Substitutions in a nanobody against a CHRD domain-containing protein

The target, a CHRD domain-containing protein from Bacteroidota: MKKYLRNILILIALVTAVSCEQETLDPITTAAPGGGTLSNYVAYSVDSITGQQTNVHGRVVFWKDNLSRTLVQVSLYNTVADTFHPAFFVEGAIGSGAGMLTELHMIDGNKGELGTNKFFVITDTEYFDTITEKDMHIAIYLSASDNTIVSAGNLGANASPVDQSN

The starting nanobody, numbered sequentially along its chain: QVQLQESGGGLVQAGGSLRLSCAASGTIFRIDAMGWYRQAPGKEREFVATITSDRFTLYADSVKGRFTISRDNAKNTVYLQMNSLKPEDTAVYYCAVLVRLYEETLDVEVYWGQGTQVTVSS

Predicted starting complex, target first:
Amino acid sequence: MKKYLRNILILIALVTAVSCEQETLDPITTAAPGGGTLSNYVAYSVDSITGQQTNVHGRVVFWKDNLSRTLVQVSLYNTVADTFHPAFFVEGAIGSGAGMLTELHMIDGNKGELGTNKFFVITDTEYFDTITEKDMHIAIYLSASDNTIVSAGNLGANASPVDQSN
Amino acid sequence: QVQLQESGGGLVQAGGSLRLSCAASGTIFRIDAMGWYRQAPGKEREFVATITSDRFTLYADSVKGRFTISRDNAKNTVYLQMNSLKPEDTAVYYCAVLVRLYEETLDVEVYWGQGTQVTVSS
Repeated sequence: MKKYLRNILILIALVTAVSCEQETLDPITTAAPGGGTLSNYVAYSVDSITGQQTNVHGRVVFWKDNLSRTLVQVSLYNTVADTFHPAFFVEGAIGSGAGMLTELHMIDGNKGELGTNKFFVITDTEYFDTITEKDMHIAIYLSASDNTIVSAGNLGANASPVDQSN
Repeated sequence: QVQLQESGGGLVQAGGSLRLSCAASGTIFRIDAMGWYRQAPGKEREFVATITSDRFTLYADSVKGRFTISRDNAKNTVYLQMNSLKPEDTAVYYCAVLVRLYEETLDVEVYWGQGTQVTVSS
């Protein structure tokens, strides 16, 4: 009975997390590095790992700024408090075992970077316009001392973009 | 603007050991992740190991427990200690380095070594 009730609570929490994820957020309208308002984007889901109780999930958003740079924003729900999650773009689809492409900033587990303007900047001016062709995924790990994957998402050629809800 | 110098490959009998090195030089503000990849004849390149700027390490399942990645930040050098080598470890090994060229940007570039041959005889 306790296990069955706990599973119901986890399911309810997952549903409320999905409902909170569906809440509109204001578009990011703060000044970007180099000035301007960020409105041109490509976004992808970052999904929880089946069998993990944490259910870490969210989005990665690629923004194009007015200097044609790409600003990478990772926002995650259900992150682990008092830890930092290593995050990377990895070549290929999830499970391919291909090479690391980008070491992103670590994700602060206390907030999952929700509601922050924390960006990883890519200055290659051709990067944004080719995102949907890139053969890669994002991987999020538990901590610097534990390489358990807690969230992952196919990107570019390996997934369809999603809408960034307001 | 960045050169990678790989060394340490060669021929070794099964059960033996080799240590690969890859030193980065040139215009470098900071090195982020460093790693090793390998490609056997007729096969696709595969991941071997990576070590981040914060020394987080990741290994392919096929090499866990036998290979150890490390880095010397003062020398901008990454190492791969390969123990208990098997014939299936035979491949060209490439280092890859994520380099931040300038302090004022978070932008990084990926540089690949030319590769070093590792041959493990039975």

Every structure and binding effect here is a computer prediction, and none has been measured.

The first step is F56Y+T57S in the binder's CDR2. F56 lies against target P86, F88, Y141, A144 and N147, while T57 grazes N147. Would this variant be a stronger or a weaker candidate? Weaker, by prediction, so the starting design remains the parent. No reliable pose emerges. The tyrosine hydroxyl may suit this largely nonpolar patch poorly, though T57S could also be responsible.

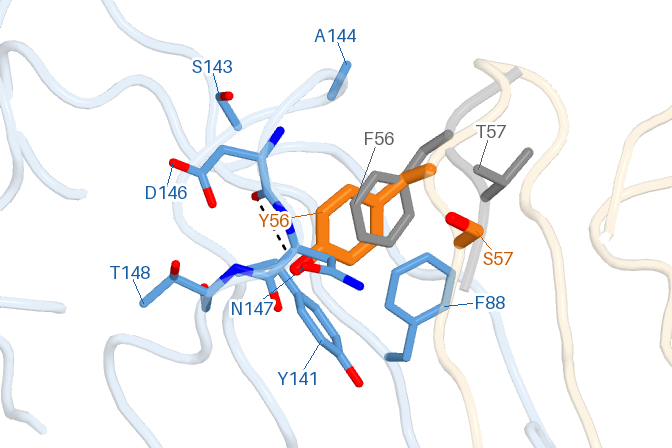
F56Y+T57S near target F88, Y141 and N147, with old side chains gray, new ones orange and target residues blue. Here and below, any dashes link polar atoms that lie close in one sampled model; the discussion ignores those that don't recur across predictions.

T52S+F56L shrinks two CDR2 residues: T52, which touches target F88 and E103, and F56 on the same patch as before. Does the variant bind less well than the parent? No, it is predicted to bind better, and it becomes the parent. S52 keeps only the F88 contact, and L56 retains all of phenylalanine's partners. The pose shifts, bringing binder F47 against target A98 and G99 but costing binder Y37 its hydrogen bond to the target M100 backbone. The smaller pair may let the loop settle more comfortably.

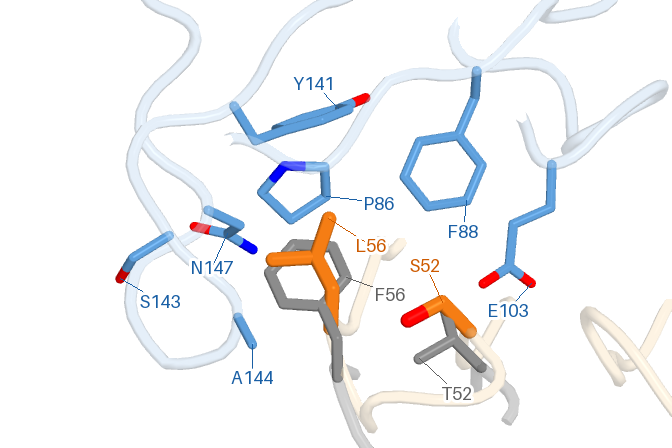
T52S+F56L with target P86, F88, E103 and Y141.

In L58W+R100E, CDR2's L58 only brushes target M100, Y141 and N147, and CDR3's R100 has no lasting contact. How is the favourability of binding affected? The computed favourability drops sharply, and the parent stays. The variant cannot be placed with confidence. Tryptophan may be too bulky, or glutamate may be repelled by acidic target residues such as E103.

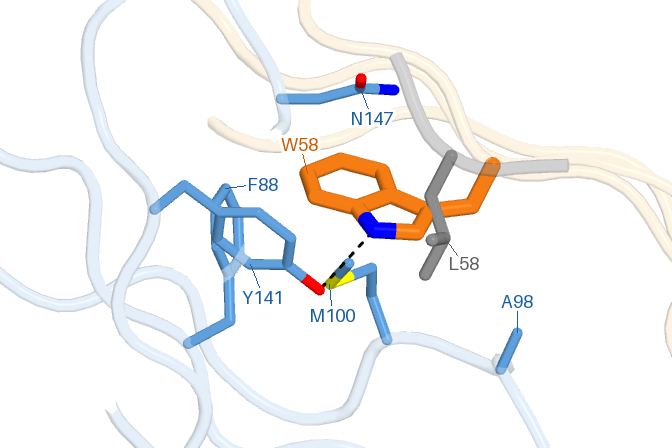
L58W beside target F88, A98, M100 and Y141.

R100K+D107S pairs the same arginine with CDR3's D107, which hydrogen-bonds to both the backbone and the side chain of target T123. Is this a gain, a loss or neutral? It is a predicted loss, and neither substitution is kept. K100 finds no stable partner, and S107 touches T123 without either hydrogen bond. Losing those bonds is the likeliest cause, despite a new contact between binder D54 and target M106.

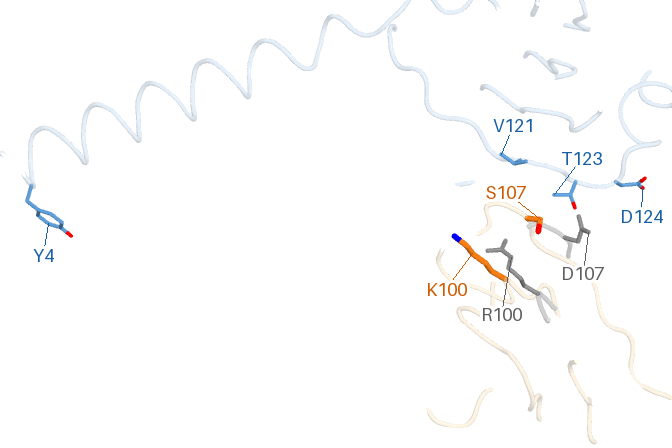
R100K+D107S with target V121, T123 and D124.

L58N changes only the leucine that brushes target M100, Y141 and N147. Should it go into an affinity-maturation round? No, it is expected to undermine binding severely, and no dependable pose is found. Leucine's light contacts do not explain so large an effect. It may shield nonpolar surface or support CDR2 in a way that a polar amide cannot.

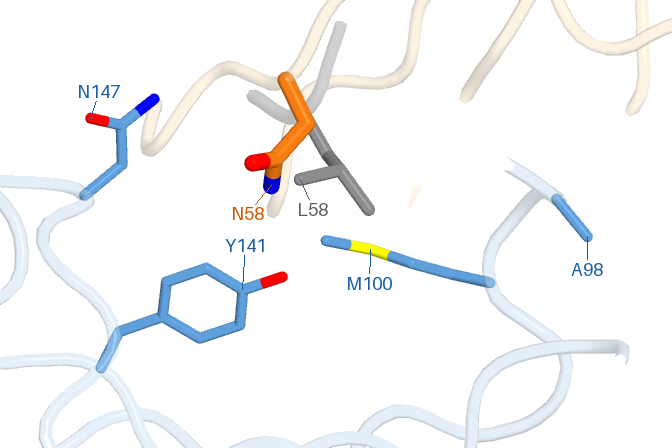
L58N among target A98, M100, Y141 and N147.

D54I+V108T replaces CDR2's D54, which sits near the like charge of target E103, and CDR3's V108, which has no regular partner. Would you expect it to destabilise the complex? No, the modelled complex is greatly stabilised, and this is the new parent. I54 nestles against target P86, F88, M106 and A144, while T108 just reaches target T102. In the shifted pose, binder D32 hydrogen-bonds to the target E103 backbone and binder Y37 to target E91, though binder A33 and S53 give up backbone bonds with E103. Trading charge repulsion for hydrophobic packing probably explains much of the gain, but D54I is not tested alone.

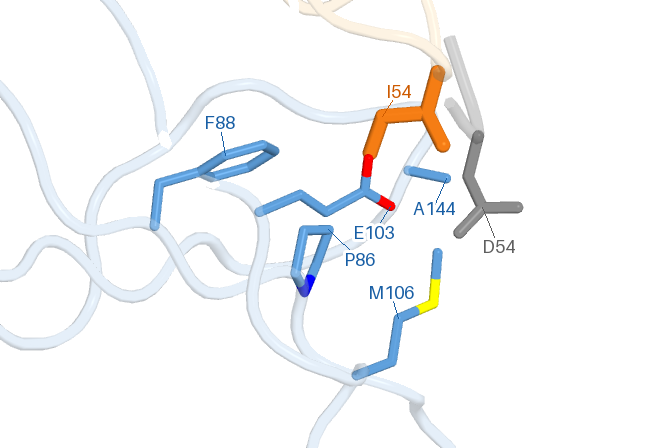
D54I with target P86, F88, E103, M106 and A144.

D32Y+S53L alters two partners of target E103. CDR1's D32 bonds to its backbone despite their like charges, and CDR2's S53 also hydrogen-bonds to it. Is the candidate stronger or weaker? It is predicted to be much weaker, so the parent stands. There is no trustworthy pose to inspect. Leucine cannot supply serine's side-chain hydrogen bond, and two larger residues may crowd the glutamate, outweighing any relief from repulsion.

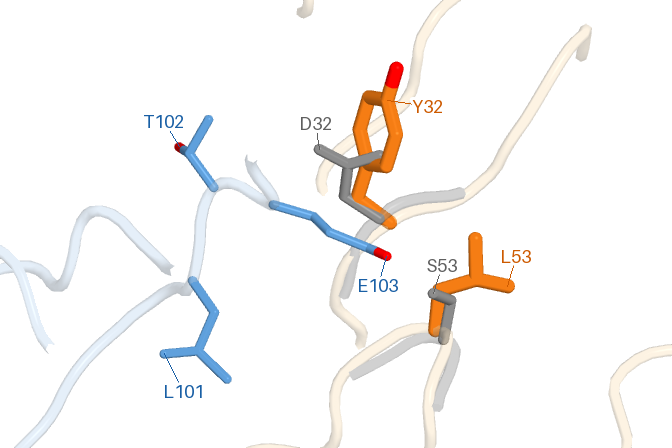
D32Y+S53L laid onto the parent's pose, with target L101, T102 and E103.

R100L+Y102F lies in CDR3, where R100 now hydrogen-bonds to the target E103 backbone and Y102 makes no consistent contact. Does this variant bind less well? Yes, far less well in the prediction, and it is set aside. Neither new residue engages the target. The pose moves, and binder D32 and Y37 lose their bonds to the target backbone. Arginine plausibly helps hold the parent's arrangement, although Y102F may contribute to the loss.

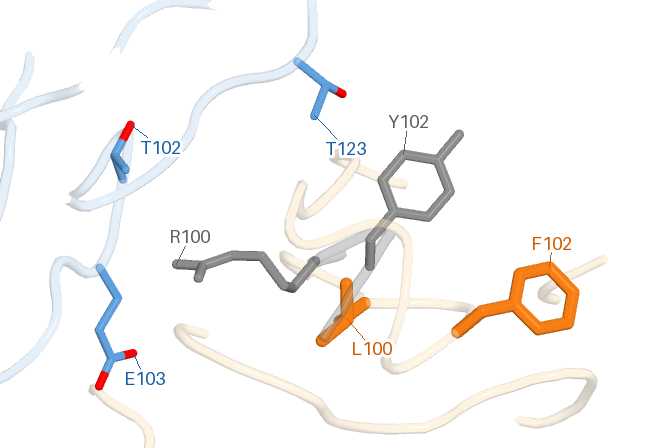
R100L+Y102F with target T102, E103 and T123.

L58S+L106F changes two binder leucines. L58 now rests on target A98 and L101. CDR3's L106 fits among target V72, L104, F120 and I122 and makes a backbone-to-backbone hydrogen bond with V121. What happens to the favourability of binding? It is computed to fall steeply, leaving the parent in place. In an altered pose, S58 scarcely reaches A98, and F106 touches only V121, without the backbone bond. Serine is probably too small and polar for its site, and phenylalanine may not fit the hydrophobic pocket.

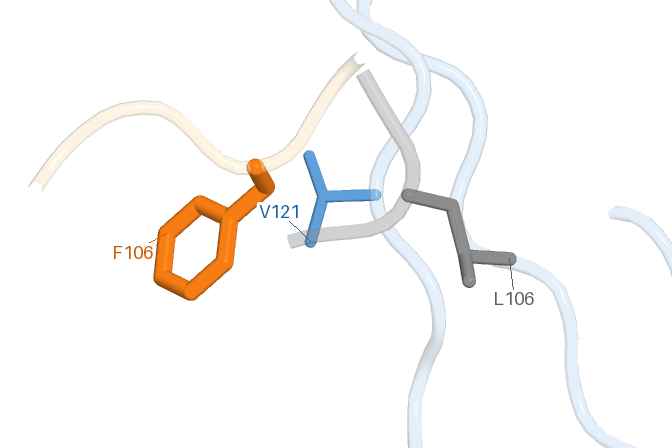
L106F beside target V121, with the parent laid onto the new pose.

D32N+S52V returns to binder D32, bonded to the target E103 backbone, and to S52, which lies on target F88. Would you call it a gain, a loss or neutral? A large loss is predicted, and the parent is retained. No convincing pose forms. Asparagine would remove the like charge, but it may bond differently, or branched valine may crowd F88. The two effects cannot be separated.

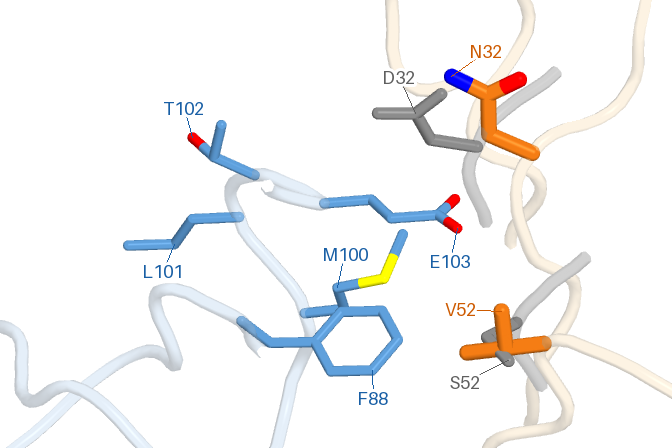
D32N+S52V with target F88, M100, L101 and E103.

S52W+L56D replaces that serine again, along with CDR2's L56, which now contacts target Y141 and N147. Does the pair belong in affinity maturation? No, it is expected to harm binding badly. The pose is again uncertain. Tryptophan probably needs more room than position 52 offers, and aspartate would put a charge against an aromatic surface.

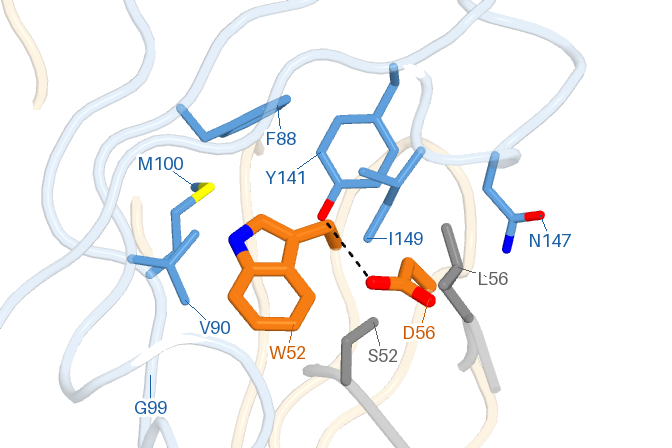
S52W+L56D with target F88, V90, Y141 and N147.

A33S adds a hydroxyl to a CDR1 alanine that touches target L101. Is it likely to destabilise the complex? No, the complex is predicted to be more stable, and A33S joins the parent. Serine keeps the contact and adds a hydrogen bond to the L101 backbone, while binder Y37 and A96 gain contacts with target M100. The hydroxyl seems to satisfy a backbone polar group with little added bulk.

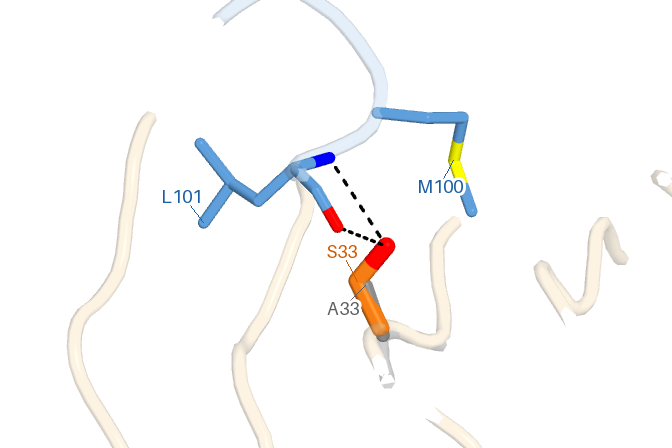
A33S next to target M100 and L101.

L56F+V110I restores phenylalanine where binder L56 meets target F88, Y141 and N147, and enlarges CDR3's V110, which has no steady partner. Does this make a stronger or a weaker candidate? Neither, as the two are predicted to be about equivalent, and the parent is unchanged. F56 also reaches target P86 and A144, and I110 skims target M100. The extra contacts bring no evident benefit, suggesting that either leucine or phenylalanine can serve at position 56.

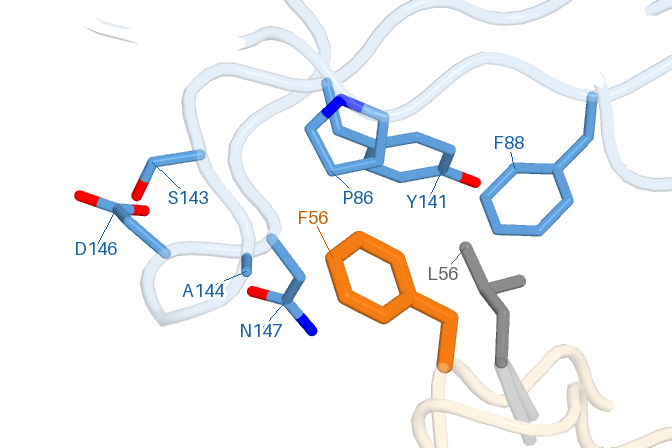
L56F with target P86, F88, Y141, A144 and N147.

In D107N+T108R, binder D107 starts against target I122 and T123, hydrogen-bonding to the T123 side chain and the backbones of T123 and D124. Binder T108 lightly touches target T102. Does the variant bind less well? Yes, predicted binding is far poorer, and it is dropped. N107 keeps only the side-chain bond, R108 lies against target F120, and the pose shifts, breaking binder S33's hold on target L101. As with D107S, the backbone bonds vanish, which suggests that the carboxylate matters, though the bulky arginine may share the blame.

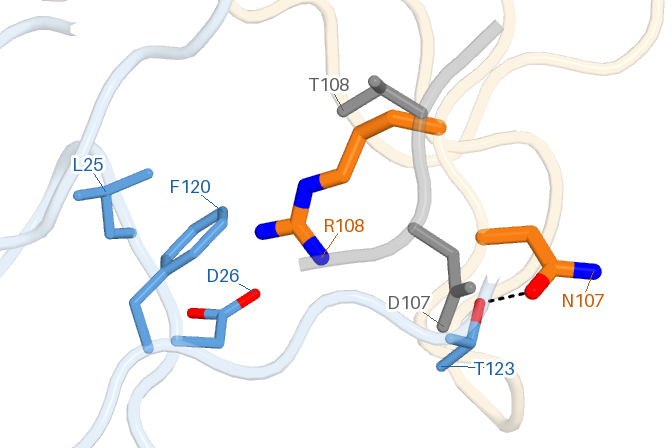
D107N+T108R near target F120 and T123, with the parent laid onto the new pose.

S33R replaces the binder serine that touches target L101 and bonds to its backbone. How does the favourability of binding respond? It declines sharply in the model, so serine stays. R33 contacts target M100 and bonds to that backbone instead. The binder shifts, D32 loses target E103, and Y37 loses its bond to target E91. Arginine appears too long for a site that accommodates alanine and serine.

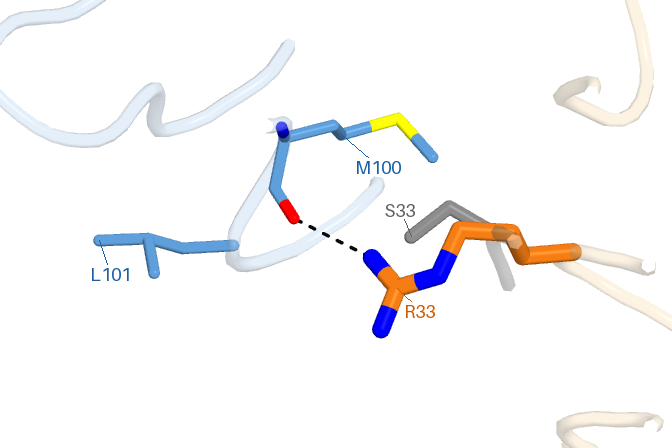
S33R beside target M100 and L101.

The best design carries A33S+T52S+D54I+F56L+V108T. It has a confidently modelled interface and is predicted to bind far better than the starting nanobody.

Its sequence: QVQLQESGGGLVQAGGSLRLSCAASGTIFRIDSMGWYRQAPGKEREFVATISSIRLTLYADSVKGRFTISRDNAKNTVYLQMNSLKPEDTAVYYCAVLVRLYEETLDTEVYWGQGTQVTVSS

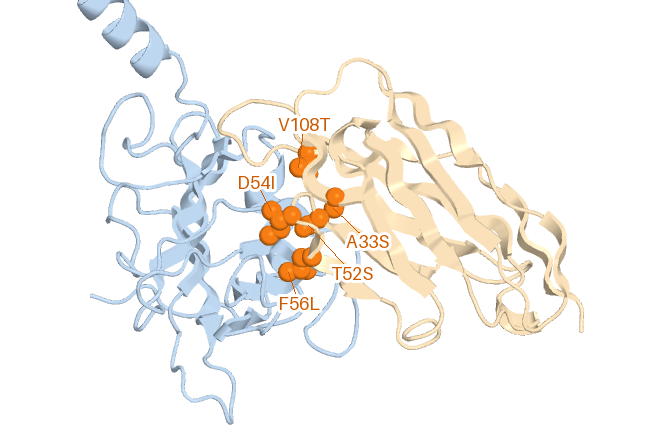
The final complex, with the target pale blue, the binder pale orange and the side chains that differ from the start as orange spheres.

The predictions favor hydrophobic binder side chains at three sites. I54 and leucine or phenylalanine at 56 cover the target patch around P86, F88, M106 and Y141. L58 meets target A98 and L101, supported by binder F47, Y37, A96 and L98 along target residues 98 to 100. L106 fills the pocket of target V72, L104, F120 and I122.

They also favor well-placed hydrogen bonds: binder S33 to the target L101 backbone, binder D32, S53 and R100 to target E103, binder Y37 to target E91 and M100, and binder D107 to target T123 and D124. Small residues appear to suit binder positions 33 and 52. The changes to avoid are a long side chain at 33 or a polar one at 58 and, on the less certain evidence of paired substitutions, bulk at 52, an acid at 54 or 56, an aromatic ring at 106 and loss of the carboxylate at 107.